# Mutating a minibinder against a halobacterial cupin

The target is a cupin from Halobacteria, possibly a single domain of the protein.

Target sequence: MEHTDIDDVRQDPHPMGVNRDRRPVTDALGAEDVTVVRYELAPGEQFSGGLHTHHDQEEVFYVLAGTATFDIGPEPEPDHAEGHADGRPETETVAVGAGEAVRFPPGQFQCGRNESDGPVVGLAIAAPGSRHDWAALESFAPCGECDELTSHGVQEPDDGMTVYCNECGTELDVA

Starting minibinder: SSEEYFEKRKKLFDLYREAQKKGDAELMKEIKKEFVELFIKYLKEAGSEDEEIVDLLLKAANKPGGMTIIMVIINAKN

Predicted structure:
Amino acid sequence: MEHTDIDDVRQDPHPMGVNRDRRPVTDALGAEDVTVVRYELAPGEQFSGGLHTHHDQEEVFYVLAGTATFDIGPEPEPDHAEGHADGRPETETVAVGAGEAVRFPPGQFQCGRNESDGPVVGLAIAAPGSRHDWAALESFAPCGECDELTSHGVQEPDDGMTVYCNECGTELDVA
Amino acid sequence: SSEEYFEKRKKLFDLYREAQKKGDAELMKEIKKEFVELFIKYLKEAGSEDEEIVDLLLKAANKPGGMTIIMVIINAKN
Repeated sequence: MEHTDIDDVRQDPHPMGVNRDRRPVTDALGAEDVTVVRYELAPGEQFSGGLHTHHDQEEVFYVLAGTATFDIGPEPEPDHAEGHADGRPETETVAVGAGEAVRFPPGQFQCGRNESDGPVVGLAIAAPGSRHDWAALESFAPCGECDELTSHGVQEPDDGMTVYCNECGTELDVA
Repeated sequence: SSEEYFEKRKKLFDLYREAQKKGDAELMKEIKKEFVELFIKYLKEAGSEDEEIVDLLLKAANKPGGMTIIMVIINAKN
């Protein structure tokens, strides 16, 4: 049994500072099958760097204070591998206020943000697993060959890593 | 601040896309250099202690297509 006060968990800001008060509760407890992170988002901050999905996990956001706004992308086609019909995300928005929760199944694109004038406090809960698998990740970025924003996946062949465009198949070597 | 990074990144991305449409290879190279300098500055200021992600991002910054690689990785990080 492990116990912590989340206010004592050291902040680990997003690498580009889209959030700063980011507390990895999973790491503090040594959890192996569930991911739990507490965020306090200042006005203009985001839960993640942009529109993305994890094909190997579901994710739940539980808002404790304020109102978060989520951009929500298209669901995967049931009869096909994941992907986009036109390479552009179609998004809707949903507001999630204090005491409310939202669930994103594997393959649903999302990005949560604080568009309000006050703080947003929330828990991000993802399972199974305590870490995101790179191979199950998909996110939107510019593709130089397609000349538009397209979804990209990650693969790890032979201890390397590549990023690939799901529209044209162009691969970019990371390592 | 992260707001400054994302505003400047958006401007650089829009300029890069316009330079790419025109086939202006010298401008594309200059914009990529400016993006890498901006990215390294704000990566350092953010102070993430996730050494694995920071090392991965620094490697990506010097690769062909590094702007795209960085965006893919950053967008997924939560």

All structures and binding effects described here came from computation rather than measurement.

## Step 1: Val72Ala and Lys77Ile

In the binder's fourth helix, Val72 packed against target His152 and Val163. Just beyond it, Lys77 lay on target His14 and Pro15, near the like-charged Arg22. The variant was predicted to underperform the parent sequence, meaning the best design so far, and was dropped. Ile77 kept the packing and removed the charge, but Ala72 retained only its backbone hydrogen bond to target Ser139. Lost packing at 72 was a plausible cause, though neither mutation was tested alone.

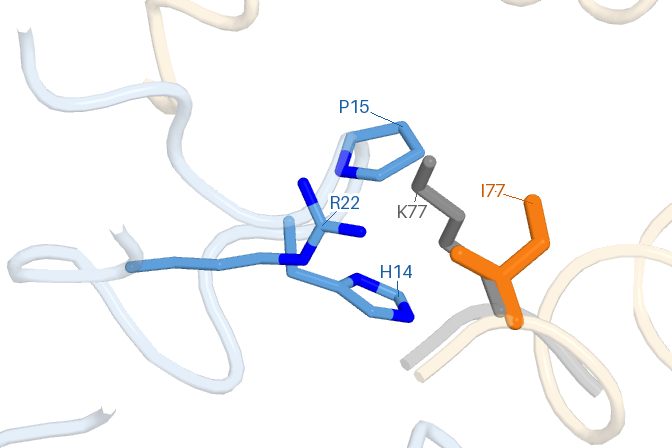
Lys77Ile near target His14, Pro15 and Arg22, with the old side chain gray, the new one orange and target residues blue. Throughout, dashed lines are the polar contacts of just the one model drawn; the description keeps to bonds found in a majority of the models.

## Step 2: Gln20Asp and Tyr42His

Gln20, in the first helix, grazed target Gly144 and Asp147, while Tyr42, in the second, brushed target Pro15 and Met16. The variant's modelled engagement with the target faded. His42 packed on Met16 and hydrogen-bonded to its backbone, but binder Leu56 lost contact with target Trp134. Asp20 also put a negative charge near Asp147, which may have offset the new contacts.

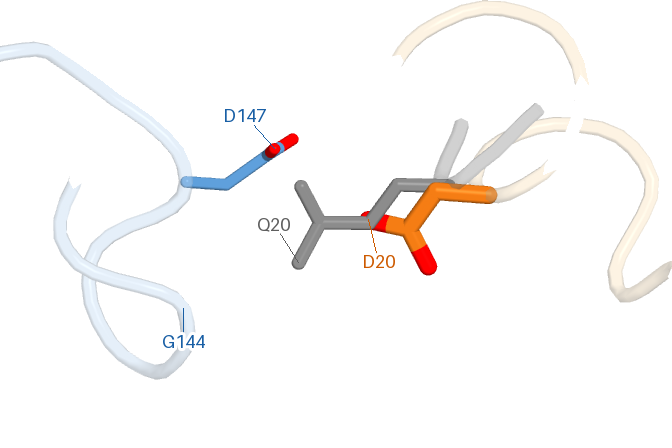
Gln20Asp beside target Gly144 and Asp147.

## Step 3: Leu56Glu and Lys63Ile

Leu56, in the third helix, rested on target Trp134 and Met161, and Lys63, in the following loop, formed a salt bridge with target Asp173. Predicted affinity was far lower than for the parent sequence. No reliable bound arrangement emerged. Placing a carboxylate against a nonpolar patch and removing a salt bridge could each have contributed.

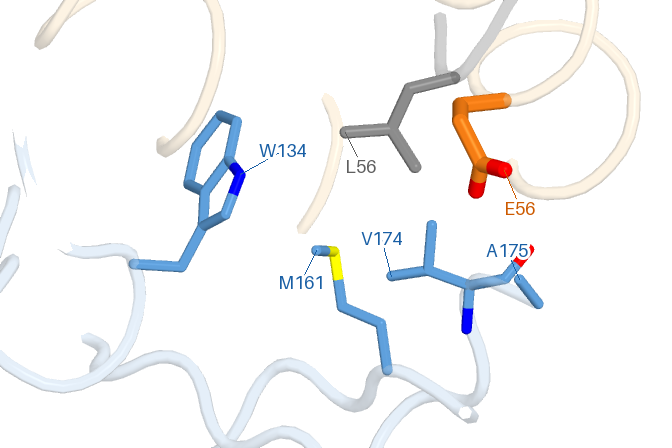
Leu56Glu, overlaid on the parent pose, with target Trp134, Met161, Val174 and Ala175.

## Step 4: Phe13Ala and Ala46Met

Phe13, in the first helix, touched target Pro142, and Ala46, in the second, sat against target Pro15 and Met16. As I read the prediction, this pair was a loss for binding. Neither replacement held a steady contact, and binder Ser48 and Ile53 came away from Pro15. Alanine was probably too short at 13, and methionine may have been too long at 46.

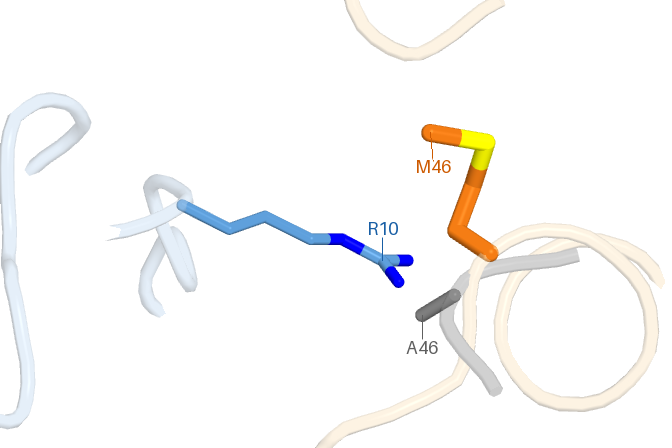
Ala46Met near target Arg10, with the parent binder overlaid on the new pose.

## Step 5: Val72Asn and Lys77Met

These mutations replaced the valine on target His152 and Val163 and the lysine on target His14 and Pro15. In the prediction, the variant fell far behind the parent sequence. It could not be placed with confidence. Methionine preserves lysine's long nonpolar stem, so I suspected Asn72 more: a polar amide is a poor substitute for valine in a packed site.

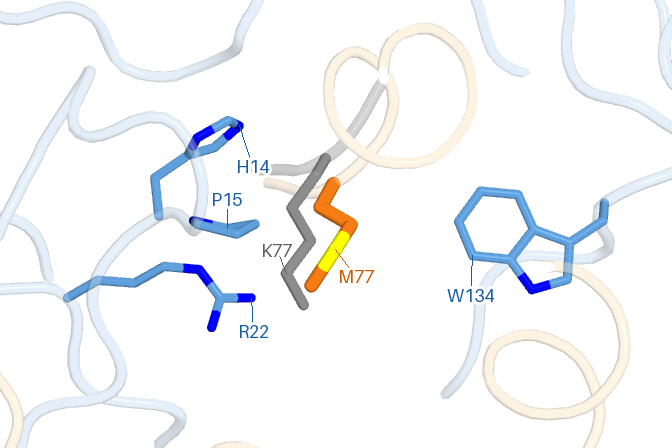
Lys77Met with target His14, Pro15, Arg22 and Trp134.

## Step 6: Phe6Val and Glu45Gln

Phe6, in the first helix, leaned on target Val18, and Glu45, in the second, only skimmed target Arg20. Computed engagement held about steady, and the parent sequence was retained. Neither new side chain made a lasting contact, suggesting that these peripheral interactions had contributed little.

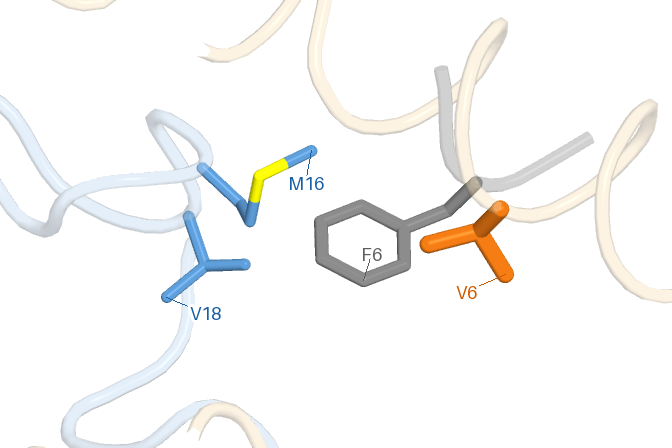
Phe6Val next to target Met16 and Val18.

## Step 7: Glu3Ile and Ile73Glu

Glu3, near the amino terminus, scarcely reached target Pro43 and Gly44, whereas Ile73, in the fourth helix, packed on target Trp134. Expected affinity came out far below that of the parent sequence. The model gave no dependable pose. Glu73 seemed the likelier cause, since shielding a charge from water against a tryptophan ring is costly.

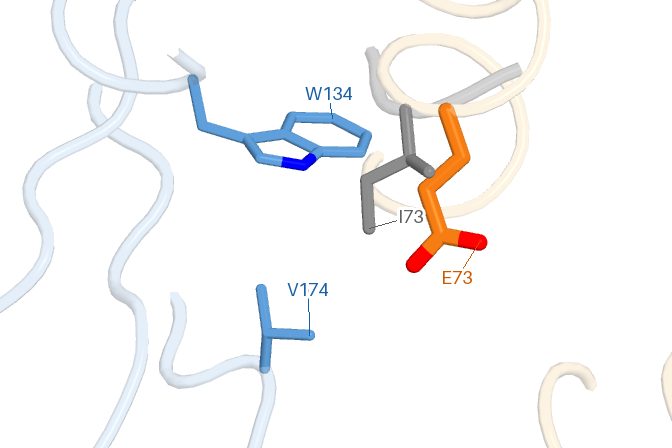
Ile73Glu facing target Trp134 and Val174.

## Step 8: Leu43Phe and Asn75Tyr

Leu43, in the second helix, covered target Pro15 and Met16. Asn75, in the fourth, lay on target Gly49 and Gly50, with hydrogen bonds to Gly50, His52 and the Phe140 backbone. I read this pair as a predicted setback for binding. Phe43 kept only Pro15, and Tyr75 stayed on the glycines but lost the His52 and Phe140 bonds. Asparagine's compact amide probably suited this polar site better than a ring did.

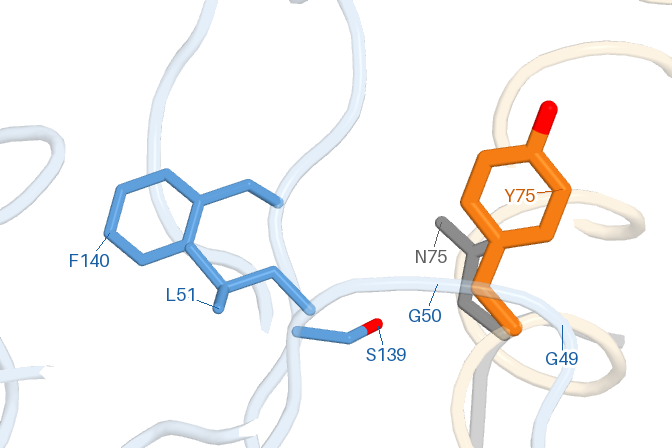
Asn75Tyr among target Gly49, Gly50, Leu51, Ser139 and Phe140.

## Step 9: Lys63Phe and Ile74Gly

Lys63 paired with target Asp173. Ile74, in the fourth helix, packed on target His14 and Met16 while its backbone bonded to His14 and Gly49. The variant was predicted to underperform the parent sequence by a wide margin. No convincing complex was obtained. Besides the lost salt bridge, glycine removed a packing side chain and may have loosened the helix that presented those backbone groups.

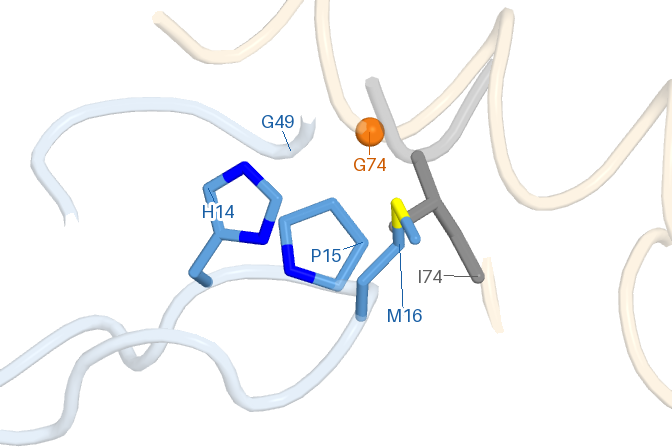
Ile74Gly with target His14, Pro15, Met16 and Gly49.

## Step 10: Glu3Met and Leu56Glu

Glu3 lay at the fringe, by target Pro43 and Gly44, and Leu56 on target Trp134 and Met161. Modelled engagement weakened sharply. The binder again lacked a reliable pose. Seeing this with a different partner mutation strengthened the inference that position 56 tolerated a negative charge poorly.

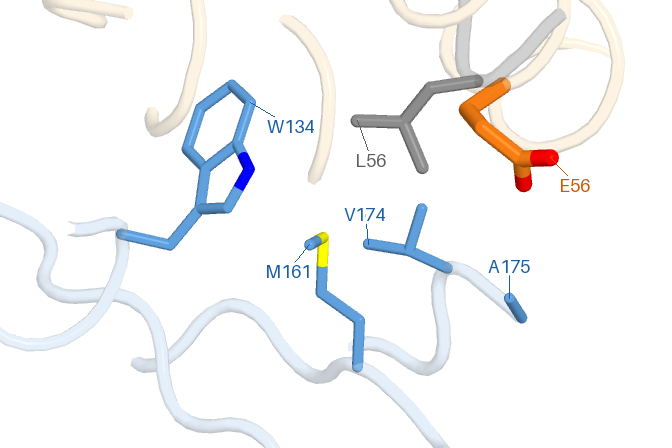
Leu56Glu, superposed on the parent pose, near target Trp134, Met161, Val174 and Ala175.

## Step 11: Gln20Thr and Ile69Leu

Gln20 made glancing contact with target Gly144 and Asp147, while Ile69, in the fourth helix, nestled against target Val163, Leu172 and Val174. Predicted affinity was far lower than for the parent sequence. The binding geometry was left uncertain. Isoleucine's branching may have mattered here, but the contacts did not explain so large an effect from such mild mutations.

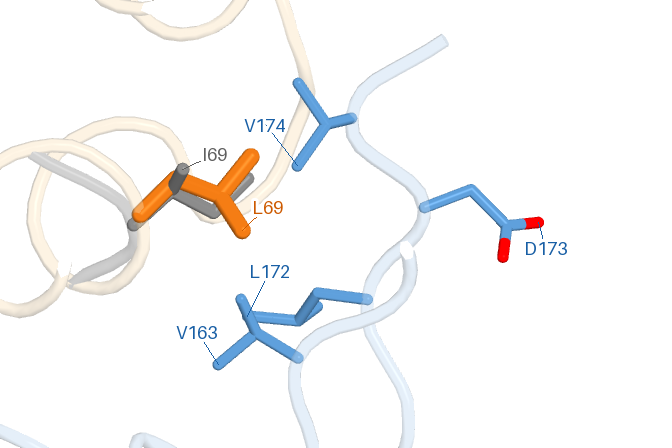
Ile69Leu against target Val163, Leu172, Asp173 and Val174.

## Step 12: Ala76Val and Lys77Ile

Ala76, at the end of the fourth helix, touched target His52 and Leu137, and Lys77 lay on target His14 and Pro15, close to Arg22. To my eye, the prediction showed a large gain for binding, and this variant became the parent sequence.

Val76 packed on Leu137 and reached target Trp134. Ile77 also reached Trp134, kept His14 and Pro15, and carried no charge to repel Arg22. Binder Asn75 gained a hydrogen bond to target Ser139, and Gln20 one to target Asp147. Fuller nonpolar packing around the tryptophan was the likely benefit. Lys77Ile had also appeared in the weaker variant of step 1, so its value may have depended on its neighbours.

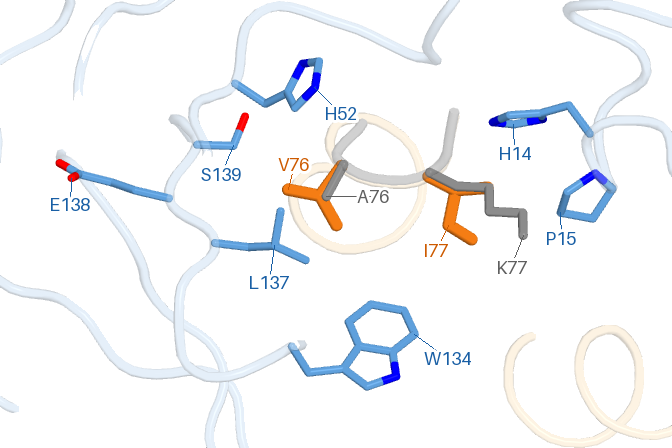
Ala76Val and Lys77Ile with target His14, Pro15, His52, Trp134 and Leu137.

## Step 13: Gln20Ala and Lys63Asp

Gln20 now packed against and hydrogen-bonded to target Asp147, while Lys63 only grazed target Asp173 and Val174. The variant was computed to trail the parent sequence. Ala20 made no steady contact, and Asp63 stayed loosely beside Asp173. The missing hydrogen bond, the neighbouring negative charges or both could have been responsible.

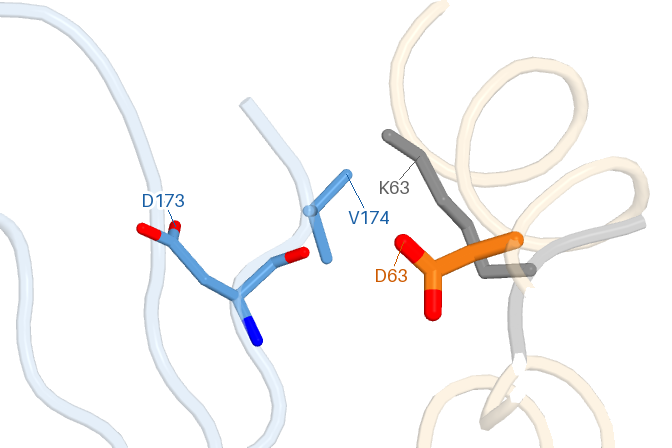
Lys63Asp beside target Asp173 and Val174.

## Step 14: Ser2Ala and Asn78Gln

Ser2, in the first helix, touched target Val18 and hydrogen-bonded to the Gly17 backbone. The terminal Asn78 packed on target Ser48 and bonded to His132 and, through its backbone, Arg22. Predicted engagement intensified, and both mutations were carried into the parent sequence.

Ala2 gave up the hydrogen bond but packed on target Val18 and Glu45. Gln78 packed on target Phe47, Ser48 and Phe61, hydrogen-bonded to His52, Glu59 and Gln110, and added a backbone bond to Tyr39. Its extra methylene apparently let the amide reach these polar partners, although Ala2 may have shared the credit.

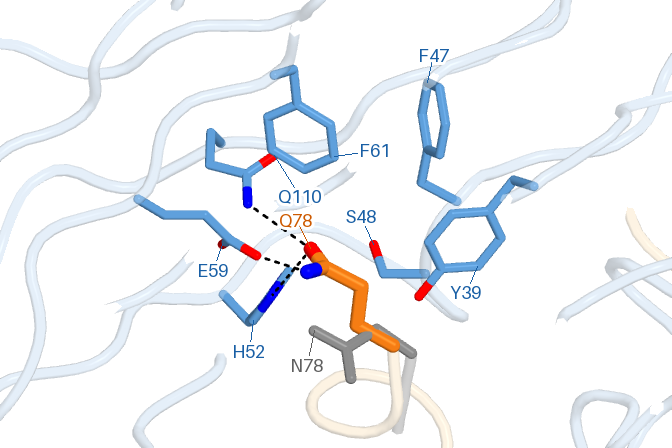
Asn78Gln among target Tyr39, Phe47, Ser48, His52, Glu59, Phe61 and Gln110.

## Step 15: Pro64Val and Gln78Asn

Pro64, in the loop before the fourth helix, brushed target Leu172, and Gln78 occupied the pocket around target Phe47, Glu59 and Gln110. Computed affinity was lower than for the parent sequence. Val64 remained marginal. Asn78 bonded to target His52, His54 and His132 but lost both phenylalanines, Glu59 and Gln110. This supported a preference for the longer amide, though removing proline could also have altered the loop.

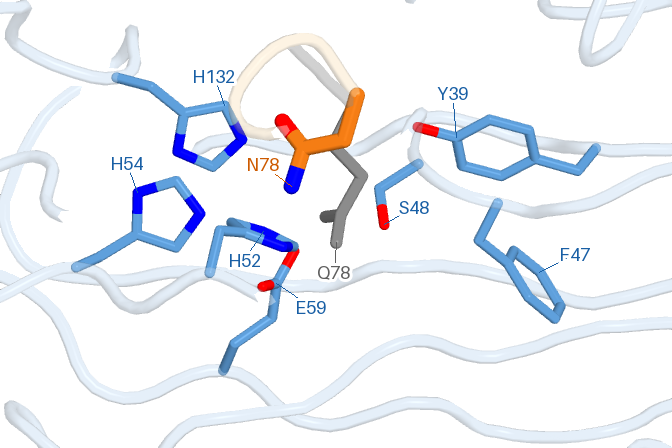
Gln78Asn with target Tyr39, Phe47, His52, His54, Glu59 and His132.

## Step 16: Leu56Glu and Ile73Gln

Leu56 now packed on target Met161 and Val174, and Ile73 on target Trp134 and Val174. I took the prediction as a heavy loss for binding. Glu56 held no steady contact, and Gln73 left Trp134, only skimming Met161 and Val174. As in steps 3, 7 and 10, polar side chains appeared ill suited to this hydrophobic patch.

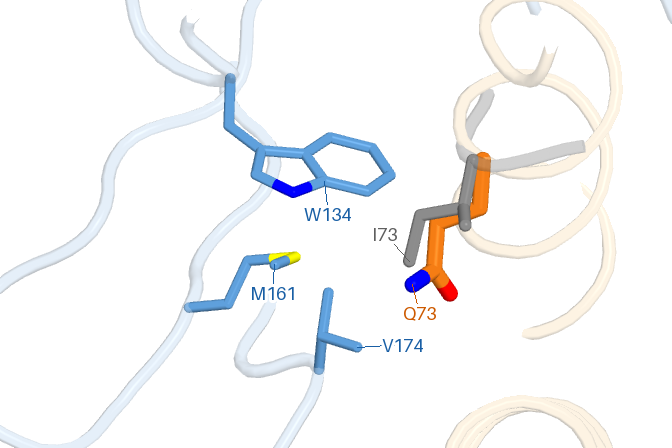
Ile73Gln near target Trp134, Met161 and Val174.

## Step 17: Val76Arg and Gln78Pro

Val76 fitted against target His52, Trp134 and Leu137, and Gln78 bonded to target His52, Glu59 and Gln110. The variant was predicted to fall well short of the parent sequence. The binder shifted, with Arg76 lying on target His132 and Trp134, and Pro78 on target Thr35 and Val37. Arginine was probably too bulky for the valine's niche, and proline could not replace the amide's hydrogen bonds.

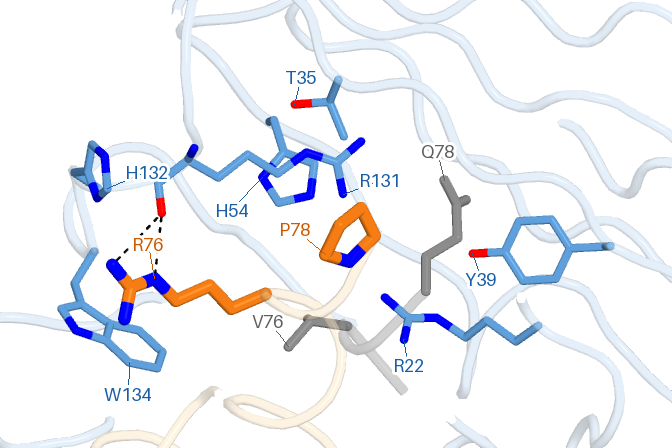
Val76Arg and Gln78Pro with target Arg22, Thr35, Tyr39, His132 and Trp134.

## Step 18: Tyr5Ala and Ile74Gln

Tyr5, in the first helix, lay across target Met16 and Val18. Ile74 also packed on Met16, with backbone bonds to target His14 and Gly49. Modelled engagement faded, so the parent sequence stood. Ala5 lost contact, while Gln74 kept Met16 and Gly49 but lost the His14 bond. Thinner nonpolar cover over Met16 and Val18 was a reasonable explanation.

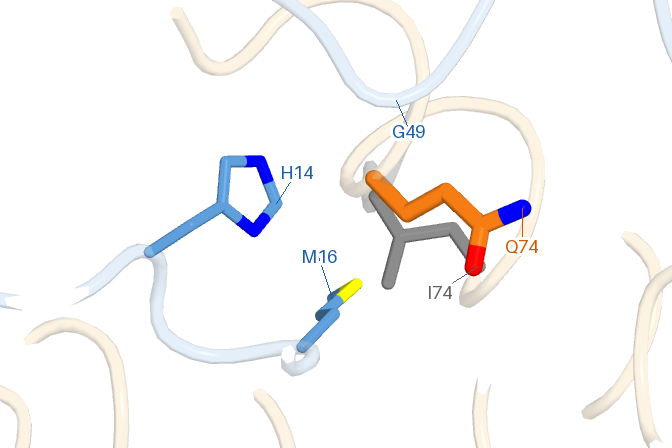
Ile74Gln with target His14, Met16 and Gly49.

## The final design and what the target wants

The best design came from step 14 and carried Ser2Ala, Ala76Val, Lys77Ile and Asn78Gln. It was predicted to bind far better than the starting design, with a confidently modelled interface.

Final sequence: SAEEYFEKRKKLFDLYREAQKKGDAELMKEIKKEFVELFIKYLKEAGSEDEEIVDLLLKAANKPGGMTIIMVIINVIQ

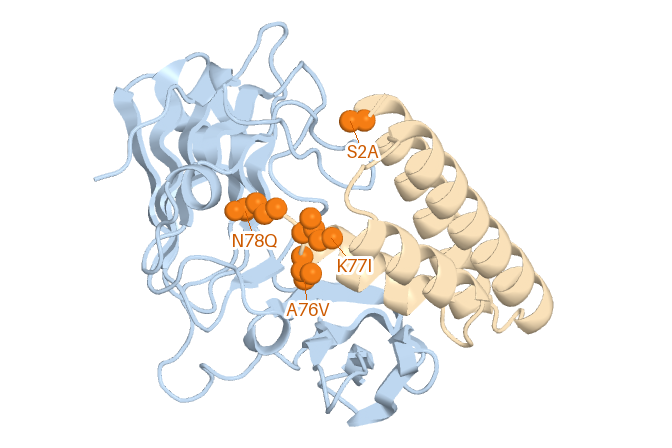
The final complex, with the target pale blue, the binder pale orange and side chains that differ from the start as orange spheres.

Because mutations came in pairs, the preferences at single positions are inferences. The predictions favored an interface carried by the binder's fourth helix and tail, with branched nonpolar side chains: Ile69 and Val72 on the target surface formed by His152, Val163, Leu172 and Val174, and Ile73, Val76 and Ile77 around target Trp134. Leu56 extended this packing to target Met161, while Tyr5, Leu43, Ala46 and Ile74 covered target Met16.

At the polar sites, the predictions favored amides of the right length: Asn75 for target Ser139 and the Phe140 backbone, and Gln78 for target His52, Glu59 and Gln110. Positions 6 and 45 looked more permissive. They disfavored charged or polar groups at 56, 72 and 73, loss of packing bulk at 72 and 74, large side chains at 75 and 76, proline at 78, and acidic residues facing target Asp147 or Asp173.